# Tuning a nanobody against an archaeal eS24

A phenylalanine at the end of a helix is the landmark of this site, with a lysine-bearing loop just beyond it and strands carrying isoleucines and long charged side chains alongside. It belongs to small ribosomal subunit protein eS24 from a Thermoprotei archaeon, the target of a 118-residue nanobody. All structures and outcomes here were computed, and none has been tested experimentally.

Target sequence: MALNLYNFRRETRGIAMAEAVKTEFKIEILKERDNQLLERKELELIVHHFARGTPRVYDVRQYLASQFKVDINTVYIRKMITEFGVGRSRAEVHIYRSPERARKVEPLHIILKNLPPEERKKKLEELRRSKT

Starting nanobody: QVQLVESGGGLVQPGGSLRLSCVDSRSISSVLIRNWYRQAPGKERELVAALFIFDATDYADSVKGRFTISRDNAKNTVYLQMRDLKPEDTAVYYCNLEIGFPDDDDPWGQGTQVTVSS

Predicted complex (target, then binder):
Amino acid sequence: MALNLYNFRRETRGIAMAEAVKTEFKIEILKERDNQLLERKELELIVHHFARGTPRVYDVRQYLASQFKVDINTVYIRKMITEFGVGRSRAEVHIYRSPERARKVEPLHIILKNLPPEERKKKLEELRRSKT
Amino acid sequence: QVQLVESGGGLVQPGGSLRLSCVDSRSISSVLIRNWYRQAPGKERELVAALFIFDATDYADSVKGRFTISRDNAKNTVYLQMRDLKPEDTAVYYCNLEIGFPDDDDPWGQGTQVTVSS
């Protein structure tokens, strides 16, 4: 596993930095579990968004990738529920060792949910064409 | 409030070894990245070693193969094992934790002096 994560993150950090400057959150980790078999870290988080409305899944995904300094394609938000009246959301998140592992393990519907709408539409069209 | 305590520095001859320790007295659960930096007199602080998610590591080219970063979560401690020390490794060494609360400063220790003299 001779991963050059620091150099890899520097190459992807440029993309993440351009996107992440738009939205900042305060992240509180409630639970953390290493799943060595699936090569992923499983997190329960509180995302504080204060005076803003419920954030988009993709915005939180981008912020987490920038904070952990990992490739965004390793980060997947499985569930995010805004807590009534307090400007915060509870999220279940998976972070994989690699994008390849994520594509192999994470269910397709979660992968699609973590894409912006235009990218989701493109991905669905590609999948339809490859079946035909 | 996070408090970091570095130790293990000192005076050593070239080719010698030291192990630096950094104890996180608050046991922060939201630590994203664990780093060691160093600063020689008149120079900018530079990243020496980083410990990432999944215990992946990366090192400055000048120390690869000689330095090893590790951690012991039970002791809330980050280590920097330094071998084959050279005069150019002389610096104050700082540990640093990158955490998930952007309105809190990332914790830094006070630093520990490492001096390698012939």
């Amino acid at each position: 596993m001779a991963l050059n994560l620091y150099n890899f993150r520097r190459e992807t950090r440029g993309i993440a930095m351009a996107e992440a400057v738009k939205t900042e959150f305060k992240i509180e980790i409630l639970k953390e579990r290493d799943n060595q078999l699936l090569e992923r870290k499983e997190l329960e988080l509180i995302v504080h968004h204060f005076a803003r409305g419920t954030p988009r899944v993709y915005d939180v995904r981008q912020y987490l990738a920038s904070q952990f300094k990992v490739d965004i394609n390793t980060v997947y938000i499985r569930k995010m529920i805004t807590e009534f009246g307090v400007g915060r959301s509870r999220a279940e998140v998976h972070i994989y060792r690699s994008p390849e592992r994520a594509r192999k393990v994470e269910p397709l519907h979660i992968i699609l949910k973590n894409l912006p709408p235009e990218e989701r539409k493109k991905k669905l069209e590609e999948l339809r064409r490859s079946k035909t | 409030q996070v408090q970091l305590v570095e130790s293990g520095g000192g005076l050593v001859q070239p080719g010698g070894s030291l192990r630096l320790s950094c104890v996180d007295s608050r046991s922060i659960s939201s630590v994203l990245i664990r780093n060691w930096y160093r600063q020689a007199p008149g120079k900018e602080r530079e990243l020496v070693a980083a410990l990432f998610i999944f215990d992946a590591t990366d090192y400055a080219d000048s120390v690869k193969g000689r330095f090893t970063i590790s951690r012991d979560n039970a002791k809330n401690t980050v280590y920097l094992q330094m071998r084959d020390l050279k005069p150019e490794d002389t610096a104050v060494y700082y540990c640093n934790l990158e955490i998930g609360f952007p309105d809190d400063d990332d914790p830094w220790g006070q630093g520990t002096q490492v001096t390698v003299s012939s």

Numbering runs sequentially along each chain rather than by an antibody scheme. The landmark is target Phe68, which at the start lay against CDR1 and CDR2 of the binder. Each trial was made on the best design so far, called the template.

## Trial 1: Ile53Phe

Binder Ile53, in CDR2, sat against target Lys41, Phe68 and Ile95. Relative to the template, Ile53Phe was predicted to weaken the association greatly. No reliable pose emerged, so there were no new contacts to inspect. A rigid ring may have been too bulky for a space that suited a branched aliphatic side chain.

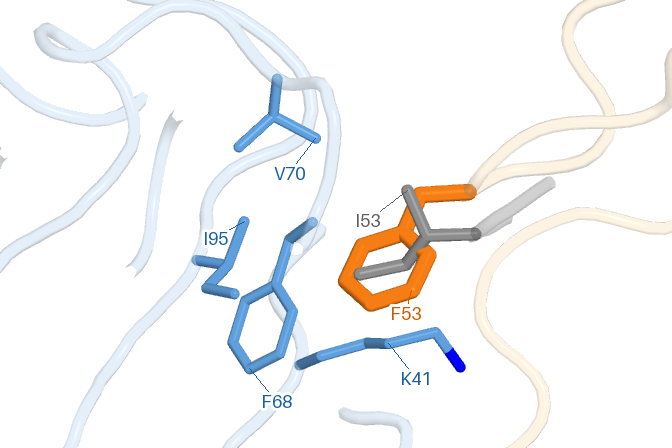
Ile53Phe near target Lys41, Phe68 and Ile95, with the old side chain in gray, the new one in orange and target residues in blue. In every panel, a dashed line is a polar contact in that particular model; the text follows the consensus of the predictions, so the two can differ.

## Trial 2: Phe52Asn

The neighbouring binder residue, Phe52, rested on target Arg9. Predicted binding after Phe52Asn was much weaker, and the nanobody could not be placed with confidence. An aromatic face can lie along an arginine as a small amide cannot, and this particular pose may have depended on that contact.

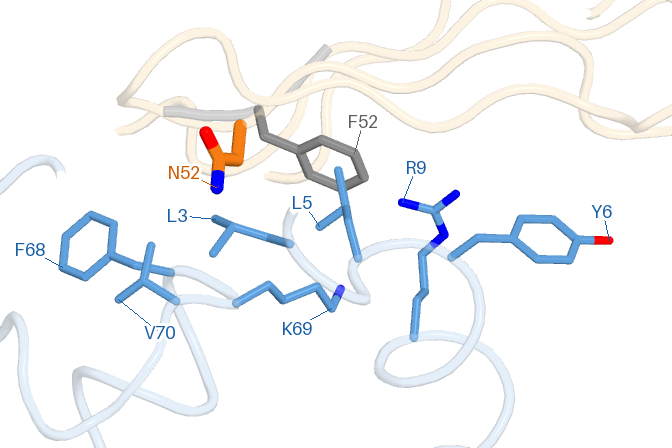
Phe52Asn with target Leu5, Arg9, Phe68 and Lys69.

## Trial 3: Phe54Leu

Binder Phe54 reached across target Arg40, Lys41, Ile95, Tyr96 and Arg97. The prediction flagged Phe54Leu as probably far looser than the template, with no dependable pose. Leucine is also hydrophobic, so the loss suggests that this patch needed the breadth of a flat ring, which suits the long stems of arginine and lysine.

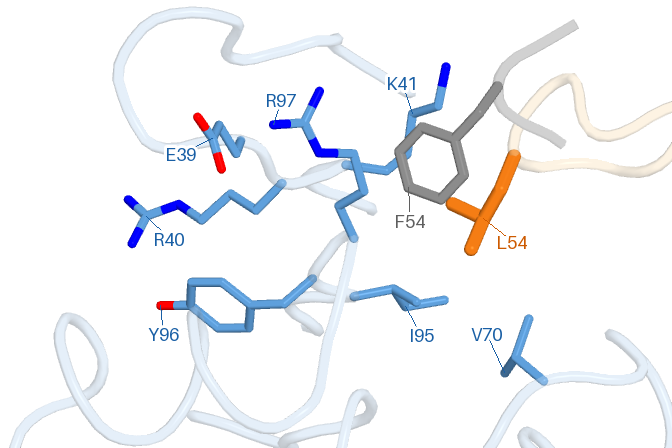
Phe54Leu with target Arg40, Lys41, Ile95, Tyr96 and Arg97.

## Trial 4: Phe52Pro

Phe52Pro again removed the binder ring that met target Arg9. As modelled, it appeared to impair binding severely, and no convincing complex formed. Proline may have distorted CDR2, but since asparagine also failed on this template, loss of the ring is the simpler inference.

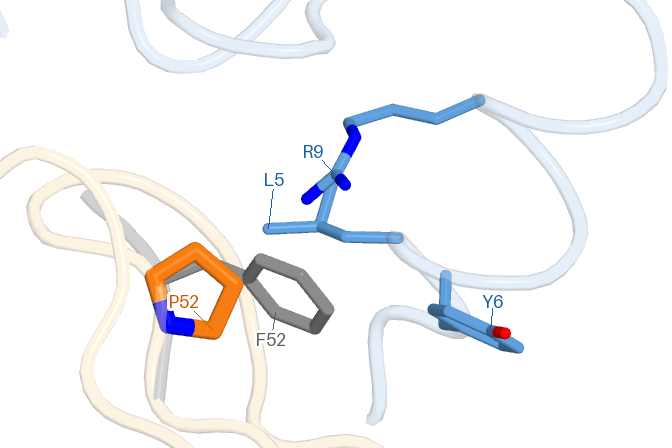
Phe52Pro, with the variant laid onto the earlier design's pose beside target Leu5, Tyr6 and Arg9.

## Trial 5: Glu98Phe

Binder Glu98, in CDR3, had no consistent partner on the target. There was reason to expect that Glu98Phe made binding neither stronger nor weaker. The ring met target Gly14, but in a different pose, so this was an alternative arrangement with no evident advantage. The starting design remained the template.

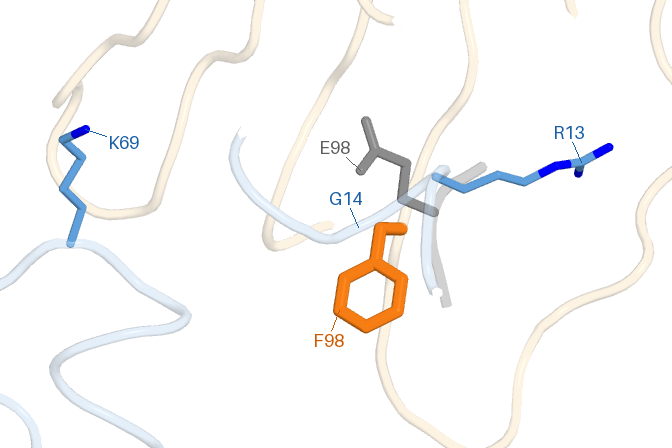
Glu98Phe with target Arg13, Gly14 and Lys69.

## Trial 6: Ile33Tyr

In CDR1, binder Ile33 leaned against target Lys69. Relative to the template, Ile33Tyr sharply weakened the predicted association and left no trustworthy pose. The starting arrangement may have lacked room for a tyrosine here, though there were no contacts to confirm it.

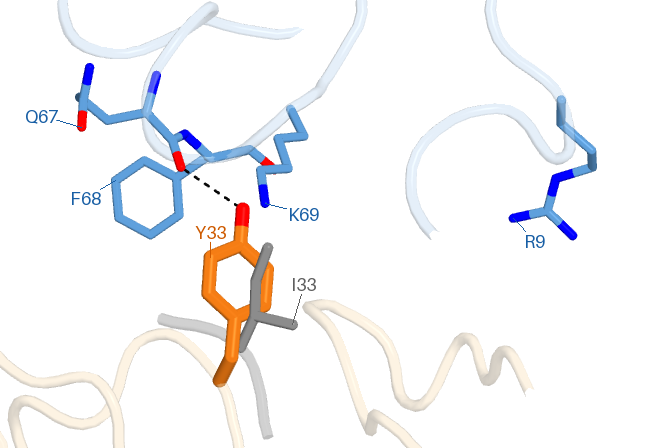
Ile33Tyr with target Arg9, Gln67, Phe68 and Lys69.

## Trial 7: Ile33Pro/Phe101Ile

This trial changed binder Ile33, beside target Lys69, together with Phe101 in CDR3, which lay on target Lys26. Predicted binding after Ile33Pro/Phe101Ile was stronger, and the pair was carried forward as the new template.

Pro33 stayed with Lys69, while Ile101 met target Thr23 in a shifted pose. Binder Ser29 and Ser30 gained hydrogen bonds to target Glu32, and binder Ile53 lost touch with Phe68. Proline may have stiffened CDR1, or the smaller residue at 101 may have let the nanobody resettle. Neither substitution was tried alone, so the credit cannot be divided.

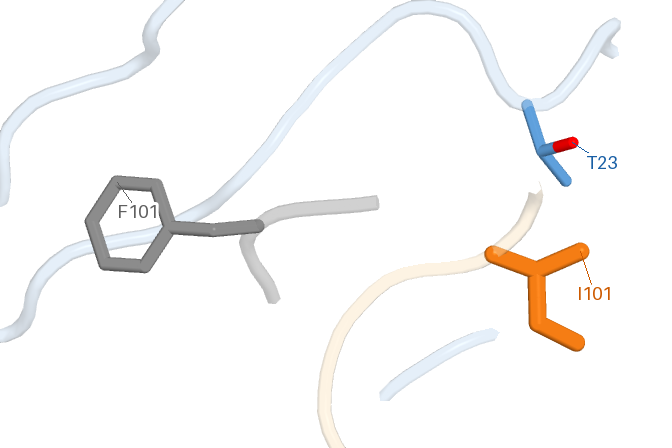
Phe101Ile near target Thr23, with the old binder laid onto the new pose.

## Trial 8: Phe52Asn

On the new template, binder Phe52 lay against target Lys69 rather than Arg9. This time Phe52Asn was flagged as probably indistinguishable from the template in predicted binding, and it was not kept.

Asn52 remained against Lys69 and hydrogen-bonded to its backbone. As the pose shifted, binder Ile53 regained target Phe68, while binder Val31 lost both Phe68 and Lys41. The ring seems to have become replaceable once it faced a loop offering a backbone partner for an amide.

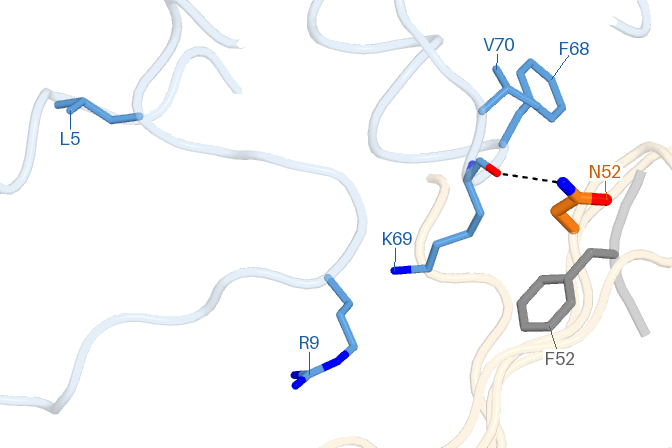
Phe52Asn with target Arg9, Phe68, Lys69 and Val70.

## Trial 9: Ala56Arg

Binder Ala56, in CDR2, made no lasting contact with the target. When Ala56Arg was modelled, it appeared to enhance binding, and it joined the template.

The pose shifted, and Arg56 hydrogen-bonded to the backbone of target Lys69. Arginine is long and a good donor to carbonyl oxygens, so it plausibly bridged a gap that alanine could not. Its partner was the main chain, which may explain why a positive charge was acceptable beside a lysine.

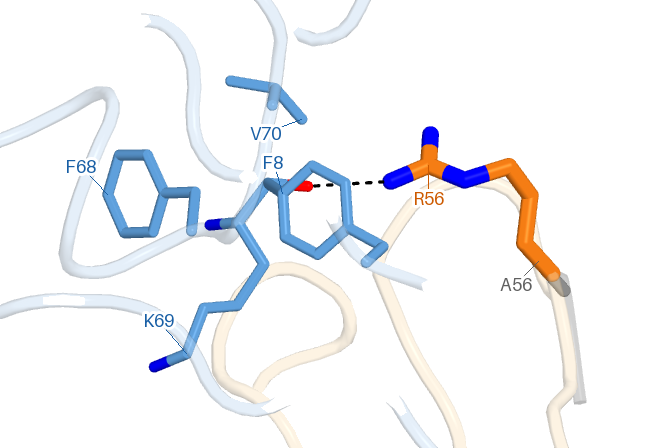
Ala56Arg with target Phe68, Lys69 and Val70.

## Trial 10: Val31Ile

Binder Val31, in CDR1, nestled among target Lys41, Leu43 and Phe68. There was reason to expect that Val31Ile made binding weaker, and valine stayed.

Ile31 kept those neighbours and also touched target Glu32, with a shift in pose. The contacts alone do not explain the loss. Possibly the recess was already full, and the extra methyl group pressed toward a carboxylate that offered it little.

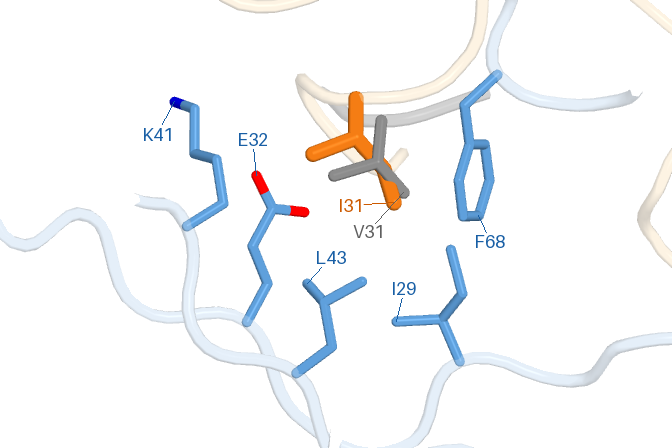
Val31Ile with target Glu32, Lys41, Leu43 and Phe68.

## Trial 11: Tyr59Arg

Binder Tyr59, at the far end of CDR2, only grazed target Gly14 and Ile15. Relative to the template, Tyr59Arg did not appreciably alter the predicted association, and it was set aside. The pose shifted and Arg59 found no steady partner, suggesting that this position was too peripheral to matter much.

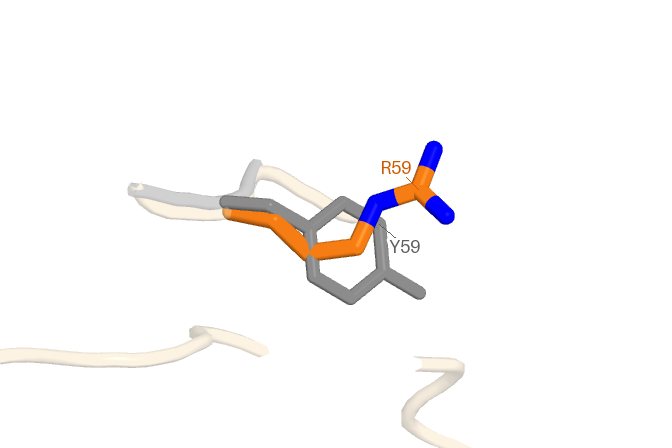
Tyr59Arg, with the old binder laid onto the new pose and no target residue close enough to be drawn.

## Trial 12: Gly100Ser

Binder Gly100, in CDR3, brushed target Tyr63 and Gln67. Predicted binding after Gly100Ser was about the same, so glycine was retained.

Ser100 skimmed those residues and target Ile27, while a shift in pose brought binder Ser29 against target Ile29. There was apparently room for a small side chain, but the hydroxyl gained no hydrogen bond to the target.

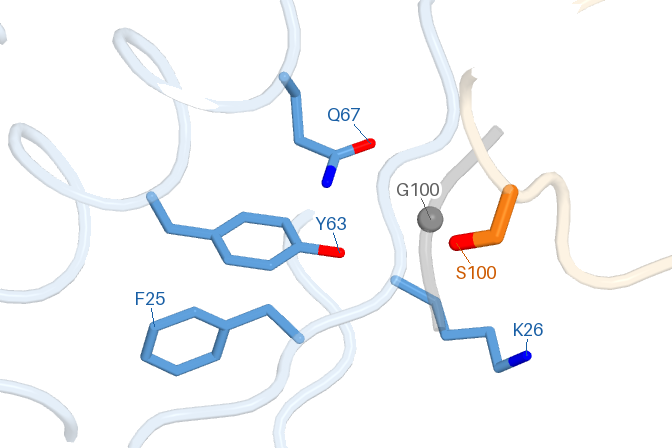
Gly100Ser with target Phe25, Lys26, Tyr63 and Gln67.

## Trial 13: Leu32Phe

Binder Leu32, in CDR1, lay against target Ile29 and Phe68. The prediction flagged Leu32Phe as probably tighter than the template, and the substitution was carried forward.

Phe32 kept both partners and extended to target Ile27 and Gln67. In the shifted pose, binder Pro33 reached Phe68 and binder Glu98 formed a backbone hydrogen bond with Gln67, although Ser30 lost its backbone bond to target Glu32. The ring probably filled the largely nonpolar space between strand and helix more completely than leucine had.

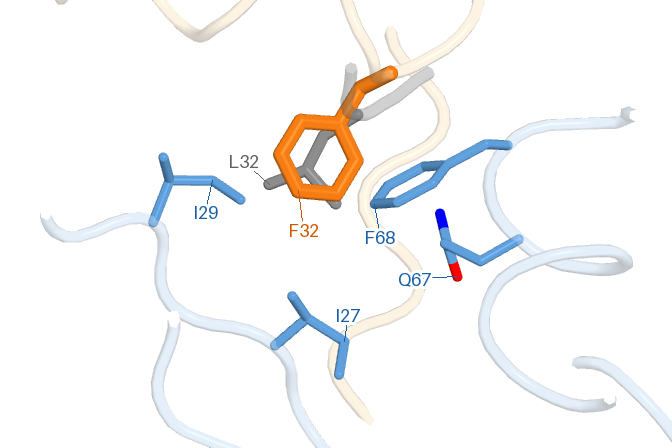
Leu32Phe with target Ile27, Ile29, Gln67 and Phe68.

## Trial 14: Ile101Leu

By now binder Ile101 rested on target Lys26. Ile101Leu, as modelled, appeared to leave binding essentially unaffected, and it was not adopted.

Leu101 held the same contact, while the pose shifted and binder Asp58 lost its hydrogen bond to the backbone of target Leu3. A flexible lysine stem probably discriminates little between two aliphatic isomers.

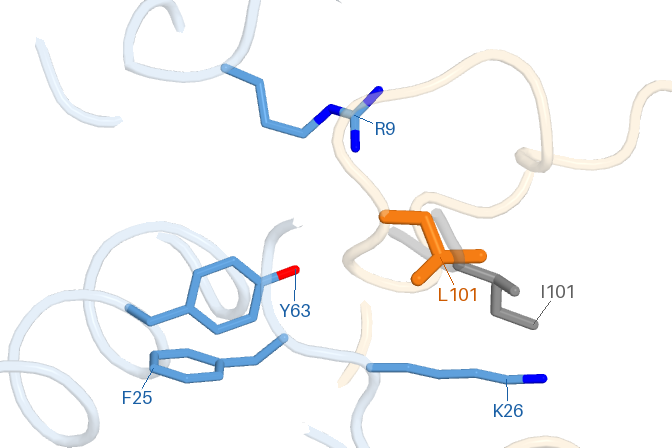
Ile101Leu with target Phe25, Lys26 and Tyr63.

## Trial 15: Pro33Tyr

Binder Pro33 touched target Phe68 and Lys69. There was reason to expect that Pro33Tyr made binding neither stronger nor weaker, and proline stayed.

Tyr33 lay along Lys69 and hydrogen-bonded to the backbone of target Gln67. The pose shifted, bringing binder Ser30 to target Ile29, but binder Ser29 lost its bond to Glu32 and binder Val31 left Lys41 and Leu43. Gains and losses may have cancelled. Tyrosine had been very damaging here in trial 6, so its effect evidently depended on the surrounding design.

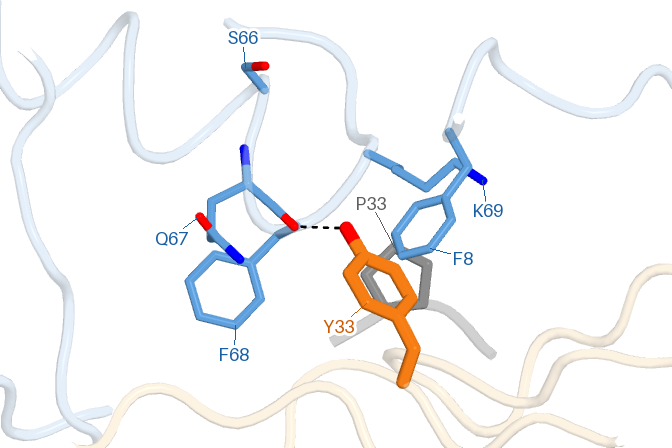
Pro33Tyr with target Gln67, Phe68 and Lys69.

## What this target wants

The best design came from trial 13 and carried Leu32Phe/Ile33Pro/Ala56Arg/Phe101Ile. It was predicted to bind far better than the starting nanobody, with moderate confidence in the modelled interface.

Final nanobody: QVQLVESGGGLVQPGGSLRLSCVDSRSISSVFPRNWYRQAPGKERELVAALFIFDRTDYADSVKGRFTISRDNAKNTVYLQMRDLKPEDTAVYYCNLEIGIPDDDDPWGQGTQVTVSS

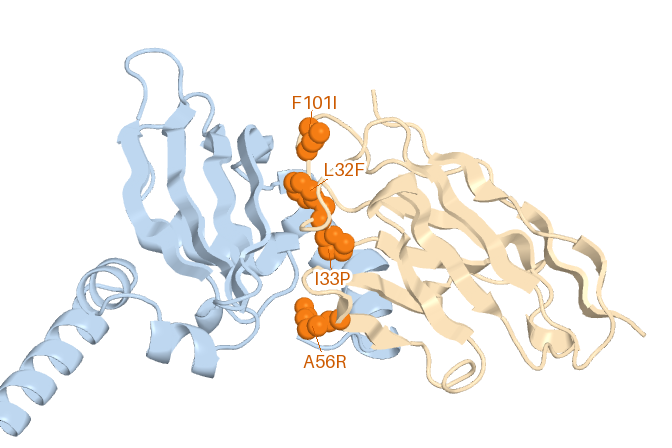
The whole final complex, with the target in pale blue, the binder in pale orange and the side chains that differ from the start as orange spheres.

The predictions favor a nonpolar CDR1 fitted around target Phe68: a compact valine at binder position 31, a phenylalanine at 32 reaching target Ile27 and Ile29, and proline or, in the later setting, tyrosine at 33. In CDR2 they favor isoleucine at 53 and a broad aromatic ring at 54, over target Lys41 and Ile95, although alternatives there were tried only on the starting design. Either isoleucine or leucine served at binder 101, against target Lys26.

Around this core, the models favor a long hydrogen-bond donor at binder 56, directed at the backbone of target Lys69. The final model also paired binder Glu98 with Lys69 in a salt bridge and binder Ser29 with target Glu32 in a hydrogen bond, though neither pairing was tested on its own.

The predictions argue against extra bulk at binder 31 or 53 and against trading the ring at 54 for leucine, and they showed no gain from the substitutions at 59 and 100. Positions 33 and 52 call for attention to the current pose, since residues that were predicted to be ruinous there at the start were tolerated once the nanobody had resettled.